# Mutating a nanobody against a PrcB C-terminal domain-containing protein

The target is a PrcB C-terminal domain-containing protein from Dethiobacter alkaliphilus.

Target sequence: MDWAESTKYQSGVFATTHAGQNVYLLAAGPCPSGGYRVTAKPAPQLPDTVEYKIEGPKTDEMVIQILTYPYELVLSTKPLQFVRLENNKRQAVEPQQKPPLPSR

Starting nanobody, numbered sequentially rather than by an antibody scheme: QVQLQESGGGLVQAGGSLRLSCTASGRTIDPNGTGWFRQAPGKEREFVATVRLLGGSTDYADSVKGRFTISRDNAKNTVYLQMNSLKPEDTAVYYCAASITRSGLRAEDYDYWGQGTQVTVSS

This is the structural model for those sequences.
């Protein structure tokens, strides 16, 4: 939990290990308002592959006008591959290992 | 290929209890949330309960609160739905569903589905 909140500030896929599982953060990075979200689904025809996208607020949605940093979490005991969907394009995204920062 | 397997359905008298089980096989990305939905004949599939791996939080449909309990056994990769004080209106096909992200209350939030198990509650 704290790892996600400290890692969400840049766009990308970030990885750490927790309790024997890979933990992946799919981060949008900075977004100009509320109402942005990250959605993720298993890729339909690829094993161990997650497709994700970043969607803004709907046209008629009322949103708070502050910076936000939306993300999603994906857990797996095995390594995963990630593809970002953007404007009808598919882009492979390599997870960056980002272990929890030592606090003291 | 079915990756979630439900069991424990059957016929029970009103006021009775059943426990449904959902076991995931090893071909799926590990679920971050697992839940139950149900569908009665002629009705839309409706949310029943969900449990999340991180933090163990749960949510229930109002119609089942206090009567149903969802739980997870990580060692067996199994999620249970304990159904007590069953009513004839609980009669439905019950579906297990799993999400690779934090699960919500809508069917579209779920990525994997079981085949369903029939629960019939007689009056």
């Amino acid at each position: 939990m704290d790892w996600a909140e400290s890692t969400k500030y840049q766009s990308g896929v970030f990885a750490t290990t927790h309790a024997g599982q890979n933990v992946y953060l799919l981060a949008a990075g900075p977004c100009p308002s509320g109402g942005y979200r990250v959605t993720a689904k298993p890729a339909p025809q690829l094993p161990d592959t997650v497709e994700y996208k970043i969607e803004g607020p709907k046209t008629d949605e009322m949103v708070i006008q502050i910076l936000t940093y939306p993300y999603e979490l994906v857990l797996s005991t095995k390594p995963l591959q990630f593809v970002r969907l953007e404007n009808n394009k598919r882009q492979a995204v390599e997870p960056q290992q980002k272990p929890p920062l030592p606090s003291r | 290929q079915v990756q979630l397997q439900e069991s424990g359905g059957g016929l029970v008298q009103a006021g009775g209890s059943l426990r449904l089980s959902c076991t995931a096989s090893g071909r799926t990305i590990d679920p971050n949330g697992t839940g139950w939905f149900r569908q009665a004949p002629g009705k839309e599939r409706e949310f029943v309960a969900t449990v999340r791996l991180l933090g163990g939080s749960t949510d229930y449909a109002d119609s089942v609160k206090g009567r149903f309990t969802i739980s997870r056994d990580n060692a067996k990769n199994t999620v249970y739905l304990q159904m007590n004080s069953l009513k004839p209106e609980d009669t439905a096909v019950y579906y297990c569903a799993a999400s690779i992200t934090r699960s919500g209350l809508r069917a579209e939030d779920y990525d994997y589905w079981g085949q369903g198990t029939q629960v019939t509650v007689s009056s």

Every structure and binding outcome described here is computed, and none is measured.

## Step 1: T28W/N32V

Both mutations lie in the binder's CDR1. Thr28 only grazes target Lys78, while Asn32 hydrogen-bonds to the backbone of target Leu73 and rests against Leu75.

The binder with T28W/N32V is predicted to be a far weaker hit than the starting design, which remains the parent sequence. The model cannot place the variant reliably. The bulk of tryptophan or the loss of the asparagine hydrogen bond could be responsible, but this pair does not separate them.

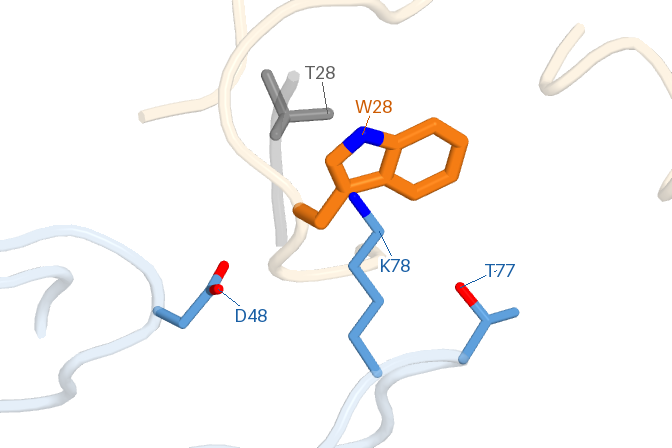
T28W near target Asp48, Thr77 and Lys78, with the old side chain in gray, the new one in orange and target residues in blue. These views use one predicted model apiece and draw its polar contacts as dashes; the description keeps to bonds found in a majority of the models.

## Step 2: T101E

Binder Thr101, in CDR3, lies against target Glu72. Glutamate makes the side chain longer and negatively charged.

Predicted affinity after T101E is greatly reduced, and the mutation is dropped. No dependable bound structure emerges. A plausible inference is that this spot suits a compact, neutral residue, and that an acid also suffers repulsion from Glu72.

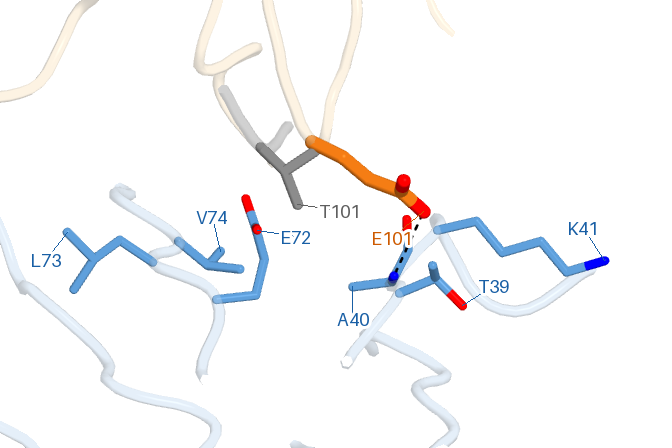
T101E beside target Ala40, Lys41, Glu72 and their neighbours.

## Step 3: D111G

In CDR3, binder Asp111 forms a salt bridge with target Lys41 and contacts Pro42. Glycine removes the side chain altogether.

Carrying D111G, the binder is expected to bind worse than the parent sequence, so Asp111 stays. The variant's placement is uncertain. Glycine gives up both charge and packing and may loosen the loop, and this step alone cannot say which matters.

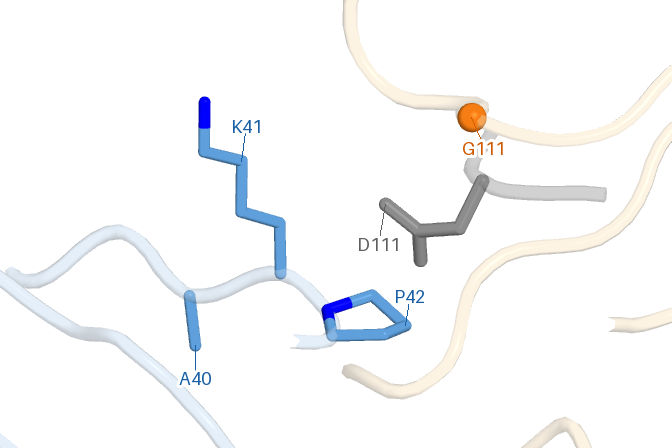
D111G with target Ala40, Lys41 and Pro42.

## Step 4: S99K

Consider S99K, which puts a long, positive side chain into CDR3. Binder Ser99 has no lasting contact with the target.

The mutation helps predicted binding and joins the parent sequence. Lys99 makes no lasting contact either, but binder Ser103 gains hydrogen bonds to target Glu72 through both its backbone and its side chain. The benefit therefore seems indirect, perhaps through a shift in the shape of the loop.

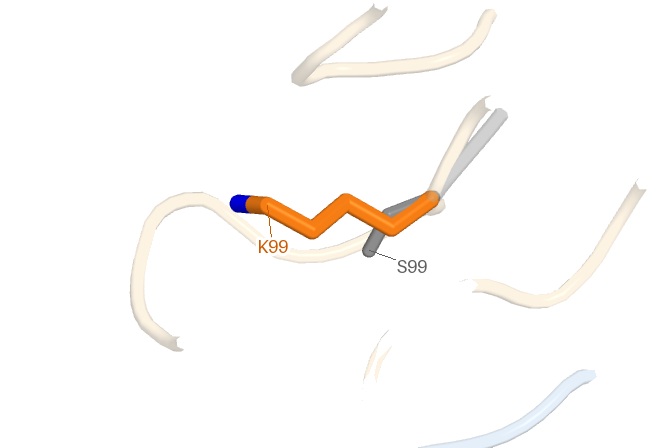
S99K, with no target residue close enough to be drawn.

## Step 5: T101D/Y112L

These mutations both fall in CDR3. In the current parent sequence, Thr101 sits against target Ala40 and Glu72, and binder Tyr112 just brushes target Pro42.

The T101D/Y112L variant shows sharply reduced binding in the prediction and is discarded. It has no trustworthy position on the target. As in step 2, an acid beside Glu72 is a likely cause, although Y112L may contribute.

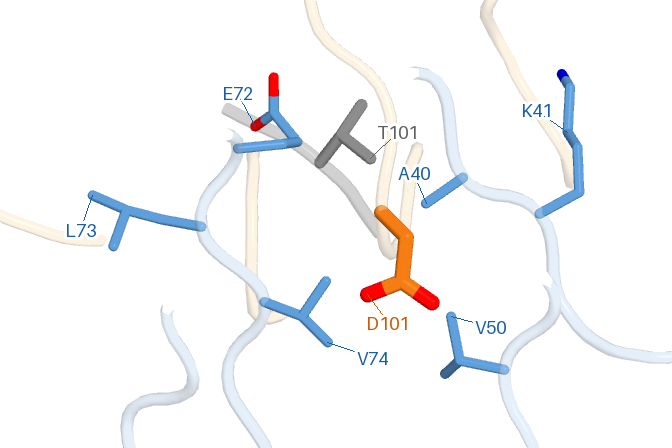
T101D, laid onto the earlier design's pose, near target Ala40, Lys41, Val50 and Glu72.

## Step 6: N32I

Binder Asn32, with its hydrogen bond to the backbone of target Leu73 and its contact with Leu75, becomes a nonpolar isoleucine.

With N32I, the binder is a weaker predicted hit than the parent sequence, which keeps Asn32. Ile32 still meets Leu75, but its side chain cannot make the hydrogen bond. Binder Ser103 also loses its backbone hydrogen bond to target Glu72. Isoleucine, like valine, branches right next to the backbone, and that shape may pack too poorly here to repay the losses.

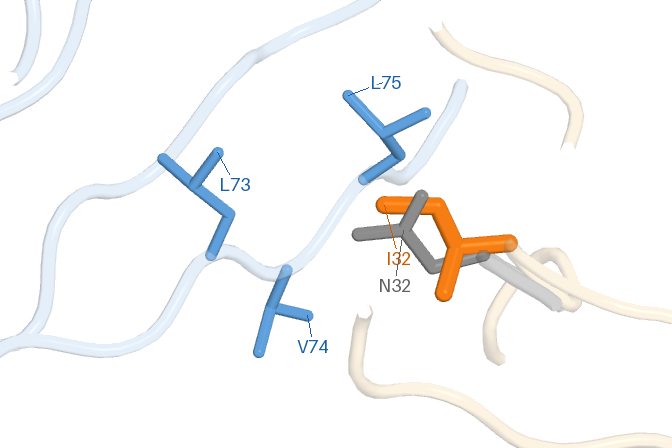
N32I against target Leu73, Val74 and Leu75.

## Step 7: I100L

Binder Ile100, in CDR3, nestles against target Lys41, Pro42 and Val50. Leucine has the same atoms but branches one carbon farther out.

Computed affinity after I100L falls steeply, and Ile100 is retained. The model finds no convincing complex. Since size and hydrophobicity hardly change, this patch probably depends on the particular shape of isoleucine.

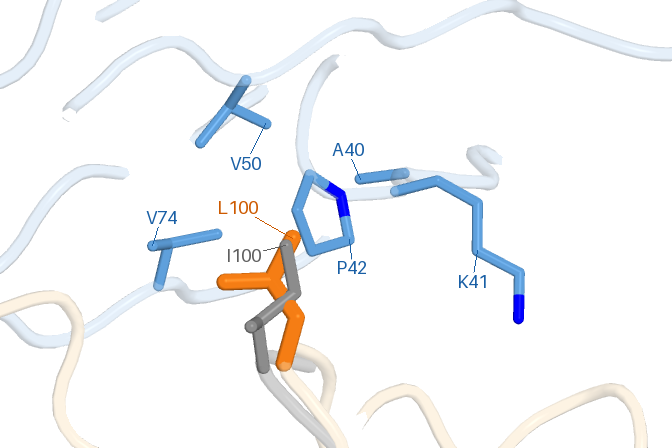
I100L among target Ala40, Lys41, Pro42, Val50 and Val74.

## Step 8: D30I

In CDR1, binder Asp30 touches target Ser76 and hydrogen-bonds to the backbone of Thr77. Isoleucine trades its charge for a hydrocarbon surface.

Carrying D30I, the binder is predicted to bind far better, and this variant becomes the parent sequence. Ile30 packs against target Gln21, Leu75, Ser76 and Thr77, and its backbone hydrogen-bonds to that of Leu75. Binder Thr28 gains a similar backbone pairing with target Thr77, and binder Ile100 gains contact with target Ala40, while binder Asn32 loses its bond to target Leu73. Isoleucine favors an extended backbone, so it may help CDR1 lie along the target strand while also burying nonpolar surface.

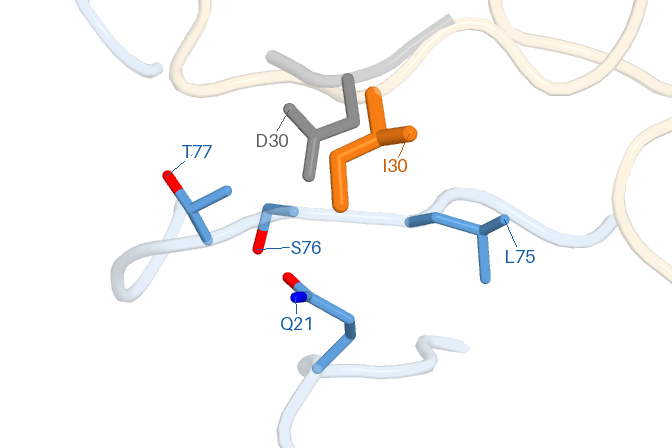
D30I with target Gln21, Leu75, Ser76 and Thr77.

## Step 9: D111N

Now take D111N. Binder Asp111 pairs with target Lys41 and leans on Pro42, and asparagine has nearly the same shape without the charge.

The mutation leaves predicted binding about the same and is not adopted. Asn111 keeps the Pro42 contact, but the salt bridge disappears, as does the hydrogen bond from the backbone of binder Glu108 to Lys41. Binder Ile29 gains contact with Pro42, which may compensate. Read alongside D111G, this suggests that a modest side chain matters more here than the charge.

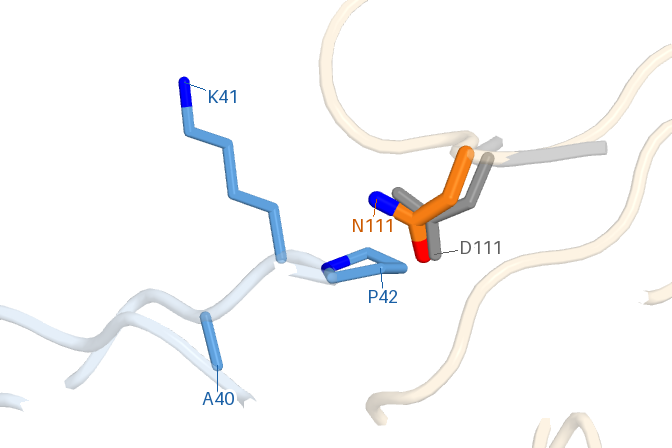
D111N next to target Ala40, Lys41 and Pro42.

## Step 10: Y112F

Binder Tyr112 now rests on target Pro42. Phenylalanine keeps the ring and removes the hydroxyl.

The Y112F variant shows essentially unchanged binding in the model, so the parent sequence keeps tyrosine. Phe112 also rests on Pro42. Aromatic rings often pack well against proline, and the hydroxyl appears dispensable.

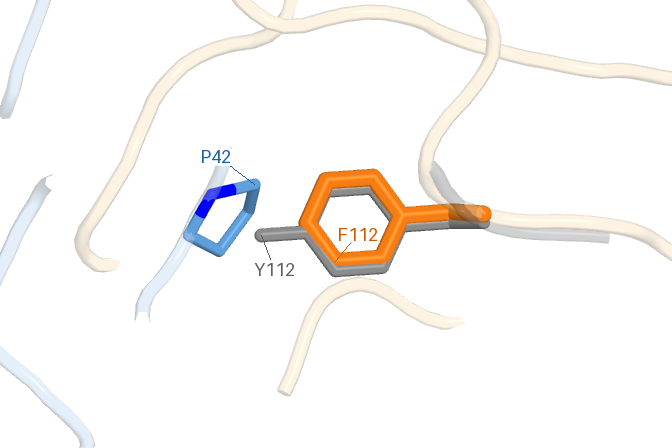
Y112F beside target Pro42.

## Step 11: N32L/R102S

At this point binder Asn32, in CDR1, only skims target Leu73 and Leu75. Binder Arg102, in CDR3, hydrogen-bonds through its backbone to target Glu72.

The binder with N32L/R102S is a stronger predicted hit, and both mutations enter the parent sequence. Leu32 packs against both target leucines. Ser102 has only slight contact with Glu72, and binder Leu53 loses contact with Leu75. Leucine may fit this nonpolar patch better than isoleucine does, and unlike in step 6, Asn32 has no hydrogen bond left to give up. Neither mutation is tested alone, however, so the credit belongs to the pair.

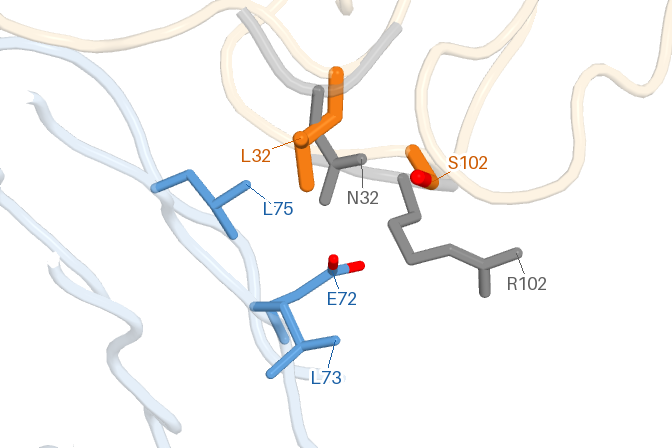
N32L/R102S with target Glu72, Leu73 and Leu75.

## Step 12: D111W

Binder Asp111 still holds its salt bridge to target Lys41 and its contact with Pro42. Tryptophan brings a large, uncharged ring system.

Modelled affinity after D111W is much lower, and the mutation is rejected. Trp111 lies against Lys41 and Pro42, but the salt bridge and the backbone hydrogen bond from binder Glu108 to Lys41 are gone. D111N loses the same interactions at no evident cost, so bulk is the likelier problem.

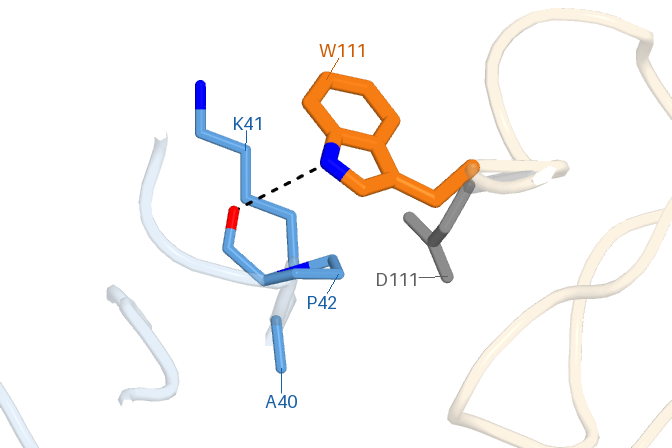
D111W near target Ala40, Lys41 and Pro42.

## Step 13: T101R/S103H

Both of these CDR3 residues engage target Glu72, binder Thr101 by packing and Ser103 by a hydrogen bond.

Carrying T101R/S103H, the binder is expected to bind worse than the parent sequence, and neither mutation is kept. Arg101 packs against Glu72 and forms a salt bridge with it, while His103 has no persistent target contact. The new charge pair apparently fails to offset the lost hydrogen bond, the larger side chains, or both.

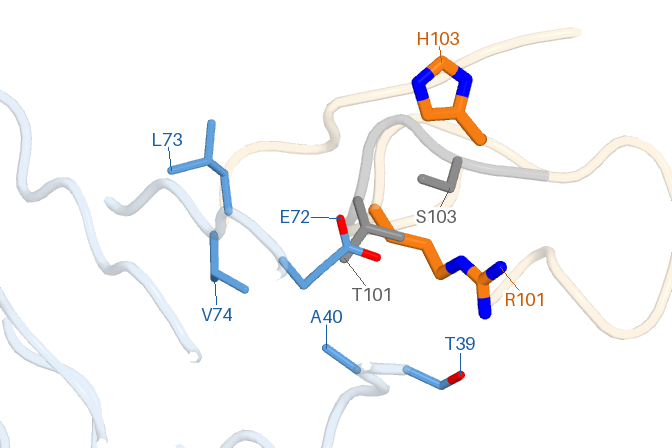
T101R/S103H with target Thr39, Ala40, Glu72, Leu73 and Val74.

## Step 14: T101K

Turn to T101K, which places a positive charge where binder Thr101 meets target Glu72 and leaves binder Ser103 alone.

It hurts predicted binding, so threonine stays. Lys101 touches Glu72 without forming a salt bridge. Because glutamate and lysine each lose as single mutations, the position seems to prefer a small, neutral side chain to either charge.

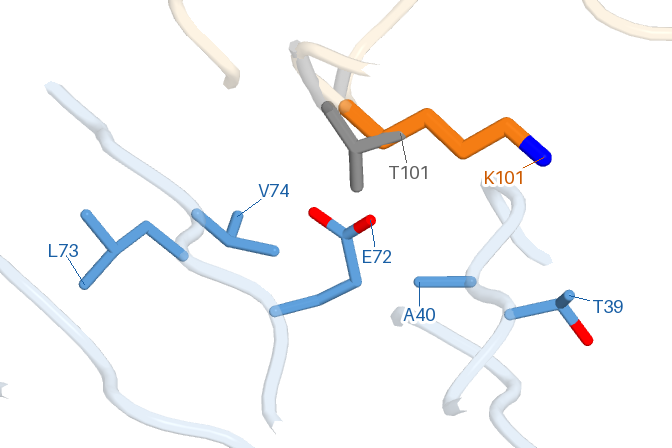
T101K beside target Thr39, Ala40, Glu72, Leu73 and Val74.

## Step 15: G33A/Y110F

Binder Gly33, in CDR1, has no stable target contact, and Tyr110, in CDR3, only grazes target Lys41. The mutations add a methyl group and remove a hydroxyl, respectively.

The G33A/Y110F variant shows about the same computed binding as the parent sequence and is not carried forward. Ala33 has no stable contact either, and Phe110 still only grazes Lys41. Both changes are probably too mild and peripheral to matter, although opposing effects could cancel.

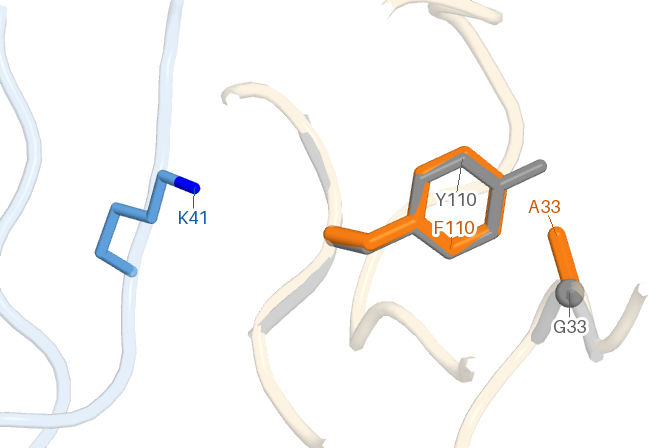
G33A/Y110F with target Lys41.

## Step 16: Y110I/Y112D

This step removes two aromatic rings from CDR3. Binder Tyr110 lightly touches target Lys41, and binder Tyr112 sits on target Pro42.

The binder with Y110I/Y112D is predicted to be a weaker hit, and the parent sequence stands. Ile110 remains in marginal contact with Lys41, Asp112 makes no consistent contact, and binder Ile29 gains contact with Pro42. Losing the ring over Pro42 is a reasonable explanation, consistent with the tolerance for Phe112, but Y110I may share the blame.

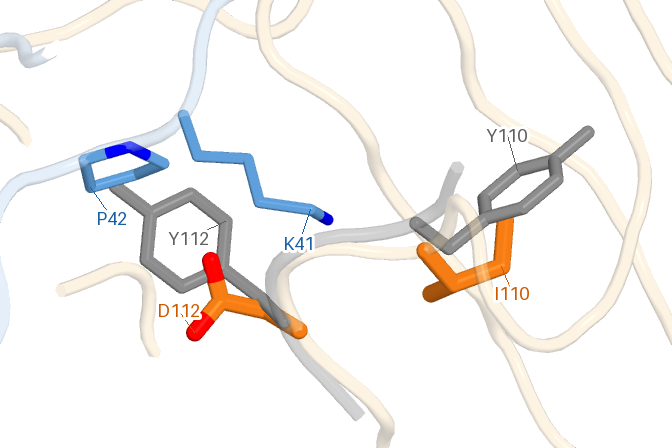
Y110I/Y112D near target Lys41 and Pro42.

## The resulting design: D30I/N32L/S99K/R102S

The best design overall is the parent sequence established in step 11. It is predicted to bind far better than the starting nanobody, and its interface is modelled with confidence.

Final sequence: QVQLQESGGGLVQAGGSLRLSCTASGRTIIPLGTGWFRQAPGKEREFVATVRLLGGSTDYADSVKGRFTISRDNAKNTVYLQMNSLKPEDTAVYYCAAKITSSGLRAEDYDYWGQGTQVTVSS

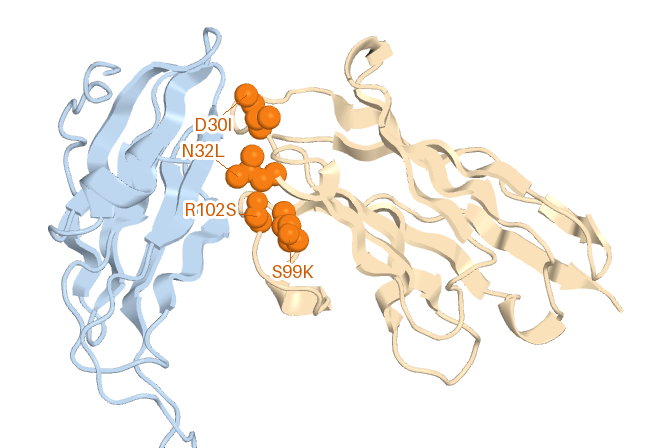
The whole final complex, with the target in pale blue, the binder in pale orange and the side chains that differ from the start as orange spheres.

## What this target wants from a binder

In CDR1, the predictions favor nonpolar side chains and backbone pairing along the target segment from Leu73 to Thr77. Isoleucine at binder position 30 gives the clearest gain, with the backbones of Arg27 and Thr28 bonding to target Thr77 and binder Ile29 resting on target Leu80. Binder Leu32, favored together with Ser102, covers target Leu73 and Leu75, and Leu54 of CDR2 also meets Leu75.

In CDR3, the predictions favor close shape matching. Position 100 prefers isoleucine to leucine against target Ala40, Lys41, Pro42 and Val50. Target Glu72 is best served by the small, neutral Thr101 and Ser103 of the binder, with Lys99 apparently helping indirectly. Near target Lys41 and Pro42, binder position 111 accepts aspartate or asparagine, and position 112 accepts tyrosine or phenylalanine.

The predictions argue against either charge at binder position 101, leucine at 100, glycine or tryptophan at 111, and isoleucine at 32, at least where it replaces a hydrogen-bonded asparagine. Tryptophan at 28, valine at 32, histidine at 103 and the loss of the rings at 110 and 112 also call for caution, though each appears only in a paired mutation.